The target was a type II toxin-antitoxin system HicA family toxin from Deinococcus.

Target sequence: MPMMLMKLSIPTAHHFRKYLLDNGFELHPGRGKGDHEVWVHPEDHTRRVVLDAGRKTPKIGTFKQMLRTGRLNEADFRQA

Starting antibody Fv, with VH and VL each numbered sequentially: VH: EVKLVESEGGLVQPGSSMKFSCTASGFTFSNVNMAWVRQVPGKGLEWVANIYVENNSTDYLDSLKSRFIISRDNAKNILYLQMSSLKSEDTATYYCARLDKYGSMSYWGQGTTLTVSS VL: DIVMTQSQKFMSTSVGDRVSVTCKASQNVYNFLAWYQQKPGQSPKALIYSATNRFSGVPDRFTGSGSGTDFTLTINNVQSEDLAYFCQQDDQTPITFGGGTKLEIK

Modelled complex:
Amino acid sequence: MPMMLMKLSIPTAHHFRKYLLDNGFELHPGRGKGDHEVWVHPEDHTRRVVLDAGRKTPKIGTFKQMLRTGRLNEADFRQA
Amino acid sequence: EVKLVESEGGLVQPGSSMKFSCTASGFTFSNVNMAWVRQVPGKGLEWVANIYVENNSTDYLDSLKSRFIISRDNAKNILYLQMSSLKSEDTATYYCARLDKYGSMSYWGQGTTLTVSS
Amino acid sequence: DIVMTQSQKFMSTSVGDRVSVTCKASQNVYNFLAWYQQKPGQSPKALIYSATNRFSGVPDRFTGSGSGTDFTLTINNVQSEDLAYFCQQDDQTPITFGGGTKLEIK
């Protein structure tokens, strides 16, 4: 299936945490506000993801922003 | 020894374009995030843009992103800033800087001055 | 945008004194804060990263403290070359700097 026809599959917060761990991210001990978690990469602290732990699945715009701020690859979430 | 050297500055008219380069040495350039920061005489520092190792992704000060382009040539160890539609408010000394893993600007170039005046 | 405020633009001091330069963030920046020194006609020089850690080669007379929104750079034994100090947050883009604090040395 051509890459341009593959749909973006938005993960649950649970699956995204596993993805962050697999990509070497760590939960920042200071945490954000309320149910928000702040994840950073120990090799480059400018790679930063804010995850809403109170939400099962993020909206597409929020998800794309999370990938951008963590400098993570959108292609990892495209499946036929 | 880490070294960052900006290209020569200049005097240009409003509406003109200008491109600065910054030649880096003393470290593995392709493994490091880079930034441009500017300083208006007598005023504070203003962040312009970052370019990151991951796919050369970029972030810009919102007011500049339509007119300024940060880029890099990892084969030549050169950081660039392309500036278009220049305005008098873009008059400043421009610094290239190396970002460390903590988000601090650990090394700065000597600076290069852009003057935009009619 | 996170506003970084250095409330004192100028501070009068003498060689050998201890001075404290303050920086306040408009919201929590955790420990994502740096301090820089700038001498006249020179580019900024990095002093402190992550609020409290000195860069290599920075004398121990420079001490960073604080977290969250309130940060302090303490300079012991002020030298005649100690001129201007800026704070910087890197919690989020746009990266922002304080307006600077210039020491006036007697």

The structures here were computed, and every verdict on binding is a prediction drawn from a modeled interface, not a measurement.

The first step combined VH N33G and VH D59E, and predicted binding was sharply reduced. In the starting design, VH Asn33 in CDR-H1 hydrogen-bonded to target Asp44, while VH Asp59 in CDR-H2 formed a salt bridge with target Arg68. The variant could not be placed reliably on the target. Glycine has no side chain to offer that hydrogen bond, and glutamate holds its charge farther out than aspartate, but the pairing left each edit's share of the loss unknown. The start remained the parent sequence.

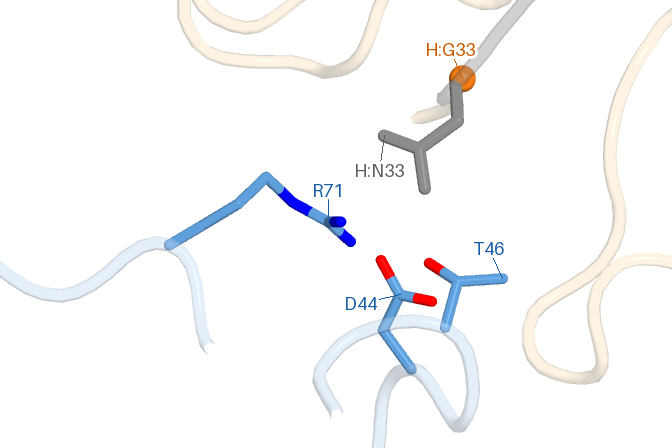
VH N33G laid onto the earlier pose near target Asp44, Thr46 and Arg71, with the old side chain in gray, the new one in orange and target residues in blue. Dashes in these pictures mark polar contacts in a single prediction; some don't hold up in repeat predictions, and the text doesn't count them.

Next came VL D91E in CDR-L3, which was predicted to be neutral. VL Asp91 had held target Arg48 through both a backbone hydrogen bond and a salt bridge. Glutamate kept only the backbone bond, so this particular salt bridge seemed to matter little. The edit was not retained.

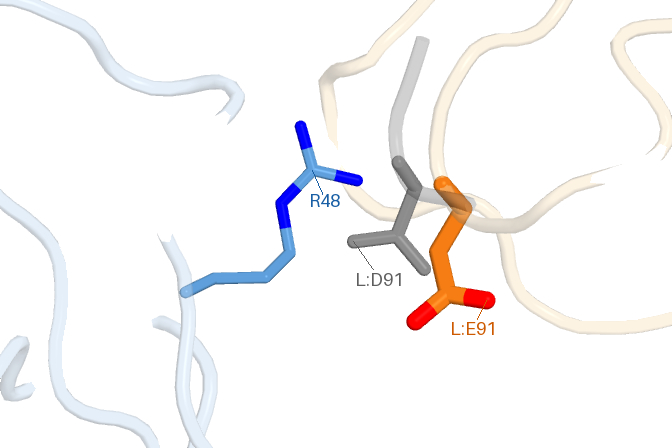
VL D91E beside target Arg48.

VH N33K, tried alone, was predicted to be severely damaging. The hydrogen bond from VH Asn33 to target Asp44 gave way to a complex with no dependable binding geometry. Lysine might seem a natural partner for an aspartate, but it is much longer than asparagine and would bring a positive charge near target Arg71. The site probably suited a short, neutral polar group, and the asparagine stayed.

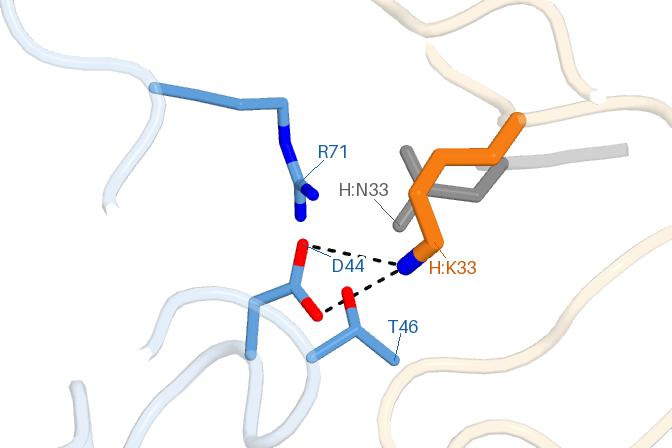
VH N33K with target Asp44, Thr46 and Arg71.

With VH K101H in CDR-H3, the design underperformed badly in silico. VH Lys101 had rested against target Glu43 and shared a backbone-to-backbone hydrogen bond with target His45. The histidine variant yielded no trustworthy pose. A flexible, positive side chain plausibly fitted this acidic stretch of loop better than a mostly neutral ring, so the lysine was kept.

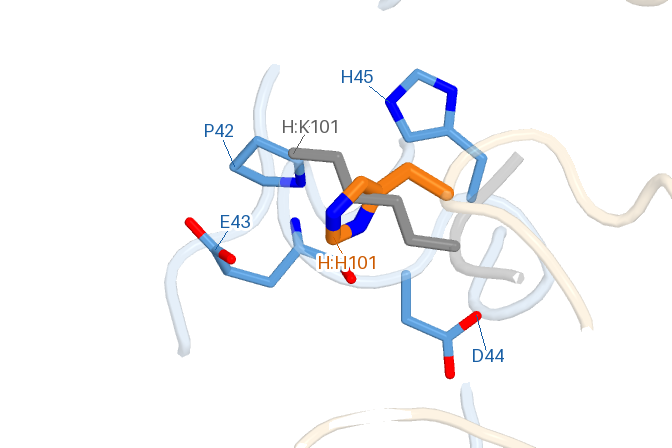
VH K101H next to target Pro42, Glu43, Asp44 and His45.

The following step made VL Y30A in CDR-L1, and predicted binding was improved. VL Tyr30 had lain across target Gly30, Arg31 and Gly32, whereas alanine touched only Arg31. Meanwhile, VL Asp91 gained a salt bridge with that same arginine. Removing the bulky ring may have given the arginine room to reach an acidic partner, a reminder that a smaller side chain can help its neighbors. This variant became the parent sequence.

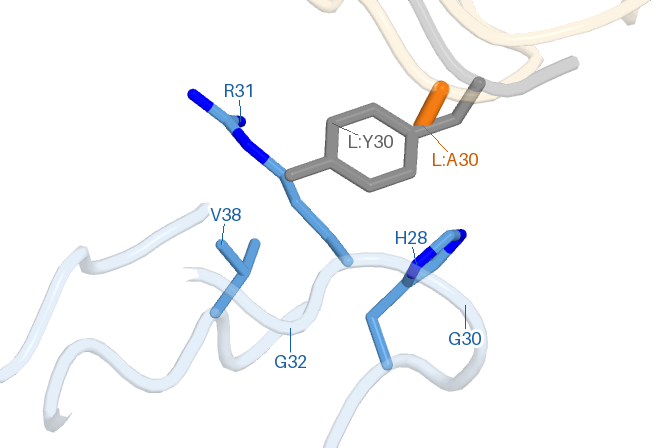
VL Y30A with target His28, Gly30, Arg31, Gly32 and Val38.

The pair VH K101F and VL D90F was predicted to be highly deleterious. In the parent sequence, VH Lys101 contacted target Glu43 and His45, and VL Asp90 in CDR-L3 made a backbone hydrogen bond and a salt bridge with target Arg48. With two charges traded for hydrophobic rings, the model found no convincing arrangement. The result agreed with the earlier histidine at VH 101, but it could not show what VL Asp90 was worth alone. Both edits were dropped.

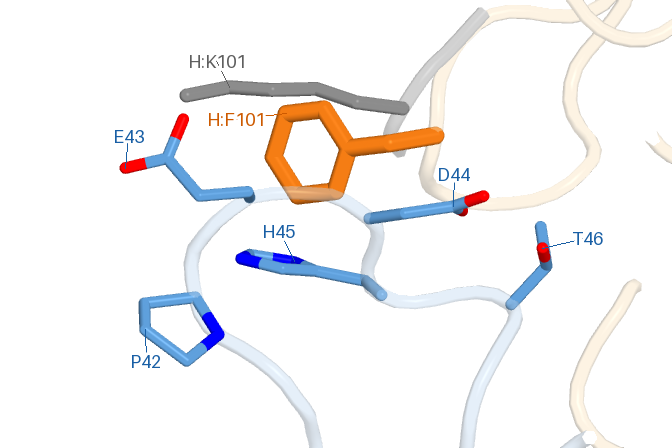
VH K101F laid onto the earlier pose, alongside target Pro42 through Thr46.

VH D100A in CDR-H3 was expected to hurt binding greatly. VH Asp100 had only grazed target Thr46, yet the alanine variant had no well-defined position on the target. So faint a contact did not explain the loss. The aspartate may have helped shape the loop that presented VH Lys101 and Tyr102, and it stayed in place.

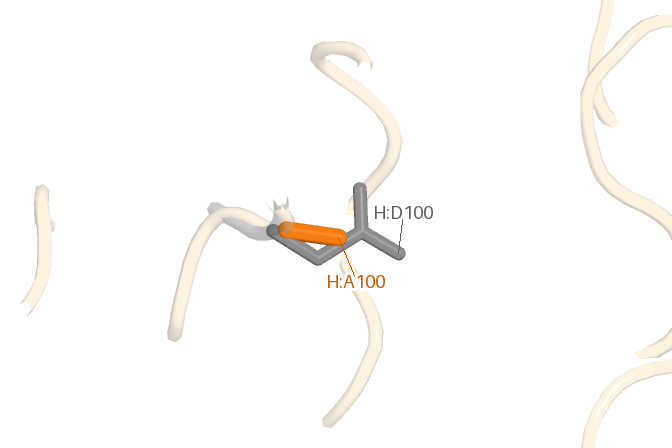
VH D100A laid onto the earlier pose, with no target residue close enough to be drawn.

Then came VL I95W in CDR-L3, which outperformed the parent sequence in silico. VL Ile95 had made no lasting contact with the target, but tryptophan reached target Thr46 and settled against it. VH Asn33 also picked up a hydrogen bond to that threonine. The larger ring likely filled spare space and steadied the target loop against both chains. The edit joined VL Y30A in the parent sequence.

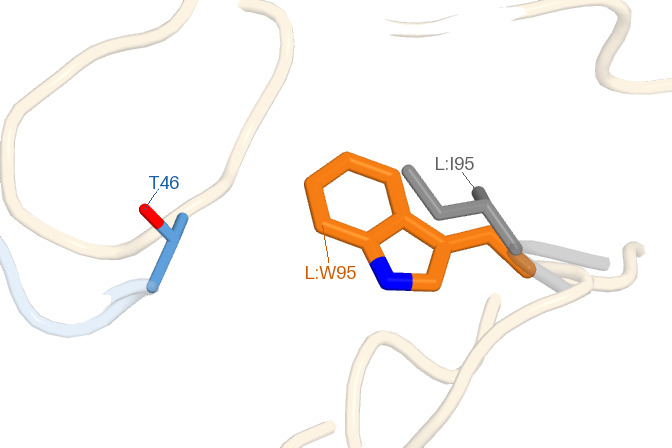
VL I95W beside target Thr46.

Predicted binding fell steeply with VH Y52L in CDR-H2. VH Tyr52 had leaned against target Arg71, and the leucine variant could not be modeled in a credible bound position. An aromatic face can support an arginine through stacking and cation-pi attraction, neither of which leucine offers. That probably accounted for the loss, and the tyrosine was retained.

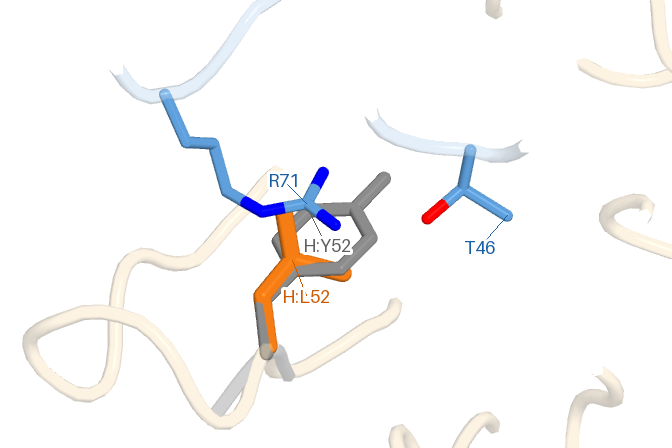
VH Y52L laid onto the earlier pose near target Thr46 and Arg71.

After VL Q92N in CDR-L3, predicted binding was essentially unchanged. Neither glutamine nor the shorter asparagine engaged the target consistently, so moving the amide had little to disturb. The parent sequence stayed as it was.

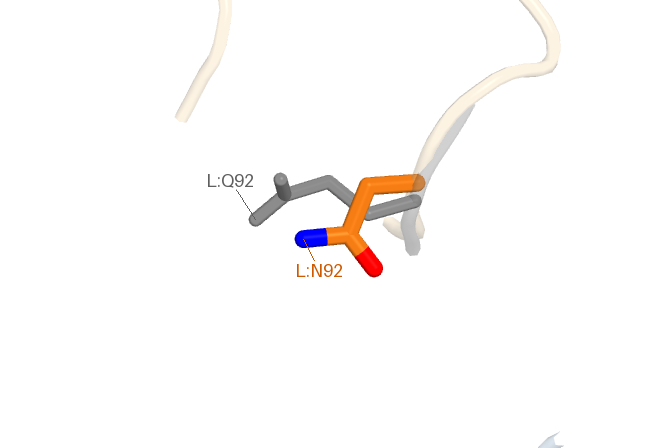
VL Q92N, with no target residue near enough to show.

Together, VH S104T in CDR-H3 and VL T93N in CDR-L3 were predicted to be advantageous. Neither position held a persistent contact with the target before or after, which left the gain unexplained by direct interactions. A subtle change in loop shape was possible, though neither edit could be credited individually. Both were carried into the parent sequence.

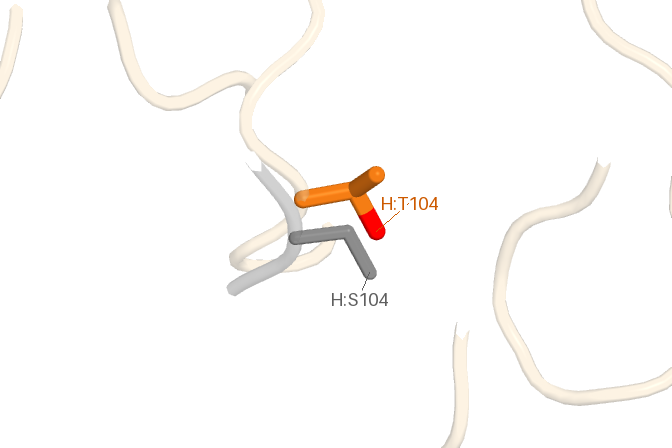
VH S104T, with no target residue within drawing range.

The next step paired VH S57A in CDR-H2 with VH Y102W in CDR-H3, and was predicted to be tolerated, with no clear gain. Alanine brushed target Arg71 just as serine had, and tryptophan lay against target His45 as tyrosine had. Either aromatic ring appeared able to serve that histidine. Neither edit was adopted.

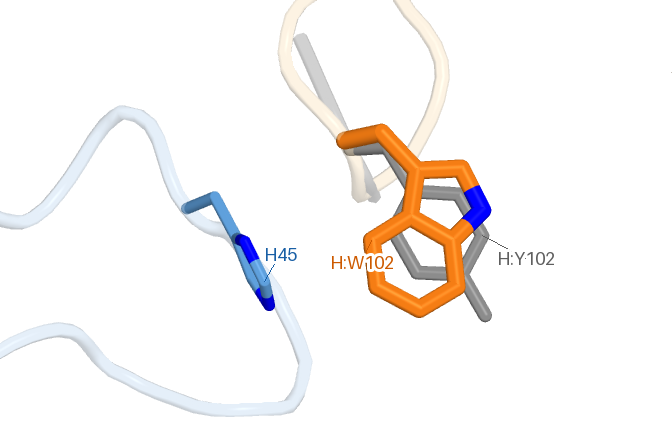
VH Y102W next to target His45.

VH N55A in CDR-H2 underperformed in silico. Neither asparagine nor alanine made a stable contact with the target, so no lost interaction accounted for the decline. Asparagine often supports tight turns, and here it may have helped position the neighboring VH Glu54. The parent sequence kept it.

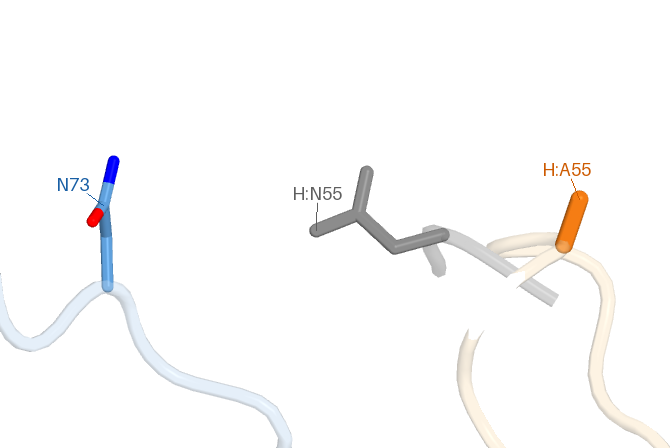
VH N55A with target Asn73.

Predicted binding was reduced by VH E54Q, also in CDR-H2. VH Glu54 had formed salt bridges with target Arg47 and Arg71, despite sitting near the like charge of target Asp44. Glutamine removed that repulsion and still touched both arginines, but lost the salt bridges. Elsewhere, VH Tyr52 met target Thr46, VH Asn55 hydrogen-bonded to the backbone of target Arg71, and VH Ser57 moved against that arginine. These additions apparently could not replace the charge pairing, and the edit was discarded.

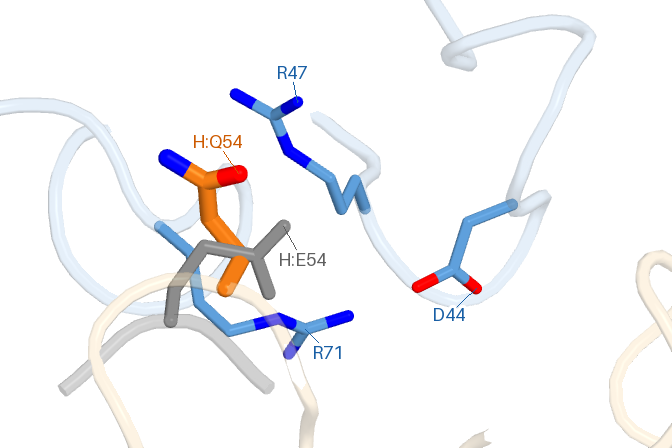
VH E54Q among target Asp44, Arg47 and Arg71.

VH S106D in CDR-H3 was predicted to be neutral. Serine had no regular contact with the target, and the added negative charge found no partner there either. The edit was not carried forward.

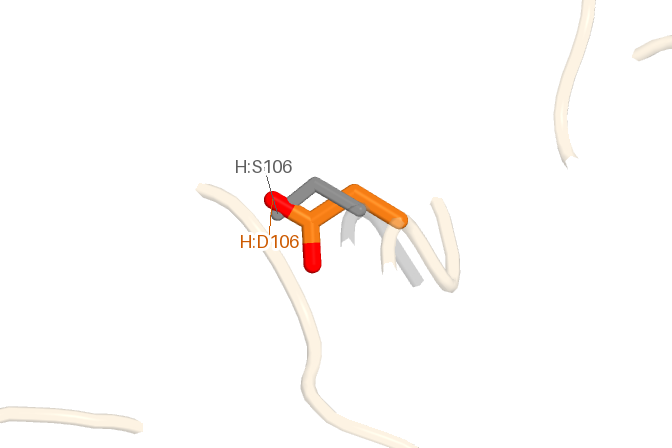
VH S106D, with no target residue close enough to appear.

The best design overall carried VL Y30A, VL I95W, VL T93N and VH S104T. Its predicted binding was greatly improved over the start, and its interface was modeled with confidence.

Final sequence: VH: EVKLVESEGGLVQPGSSMKFSCTASGFTFSNVNMAWVRQVPGKGLEWVANIYVENNSTDYLDSLKSRFIISRDNAKNILYLQMSSLKSEDTATYYCARLDKYGTMSYWGQGTTLTVSS VL: DIVMTQSQKFMSTSVGDRVSVTCKASQNVANFLAWYQQKPGQSPKALIYSATNRFSGVPDRFTGSGSGTDFTLTINNVQSEDLAYFCQQDDQNPWTFGGGTKLEIK

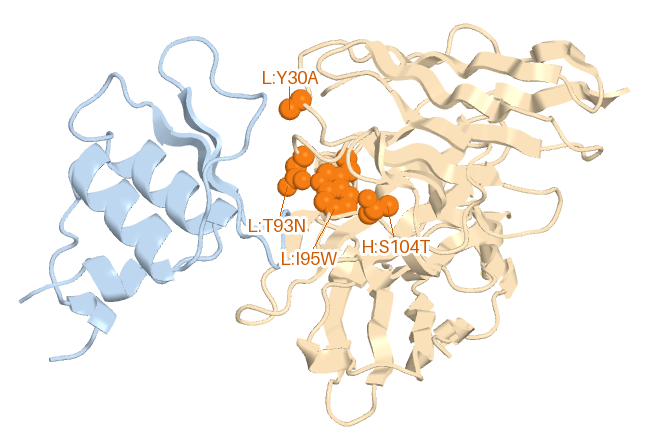
The whole final complex, with the target in pale blue, the binder in pale orange and side chains that differ from the start as orange spheres.

The predictions favored a binder that met this target's arginines with acidic and aromatic side chains. VH Glu54 paired with target Arg47 and Arg71, while VH Tyr52 supported Arg71. VH Asp59 and the backbone of VH Thr58 held target Arg68. Target Arg48 was served by the VL Asp90 salt bridge, the backbones of VL 90 and 91, and VL Phe32, which also joined VL Asn31 at target His28. The Arg68 contacts, VL Asp90, VL Asn31 and VL Phe32 were never tested in isolation.

Along the target loop from Glu43 to Thr46, the modeled preferences were a short amide at VH 33, lysine at VH 101, an aromatic ring at VH 102 and tryptophan at VL 95. A small side chain was favored over tyrosine at VL 30. The predictions argued against lysine at VH 33, rings at VH 101, leucine at VH 52 and neutralizing VH Glu54. They also warned against trimming VH Asp100 or Asn55 to alanine, however little those residues touched the target.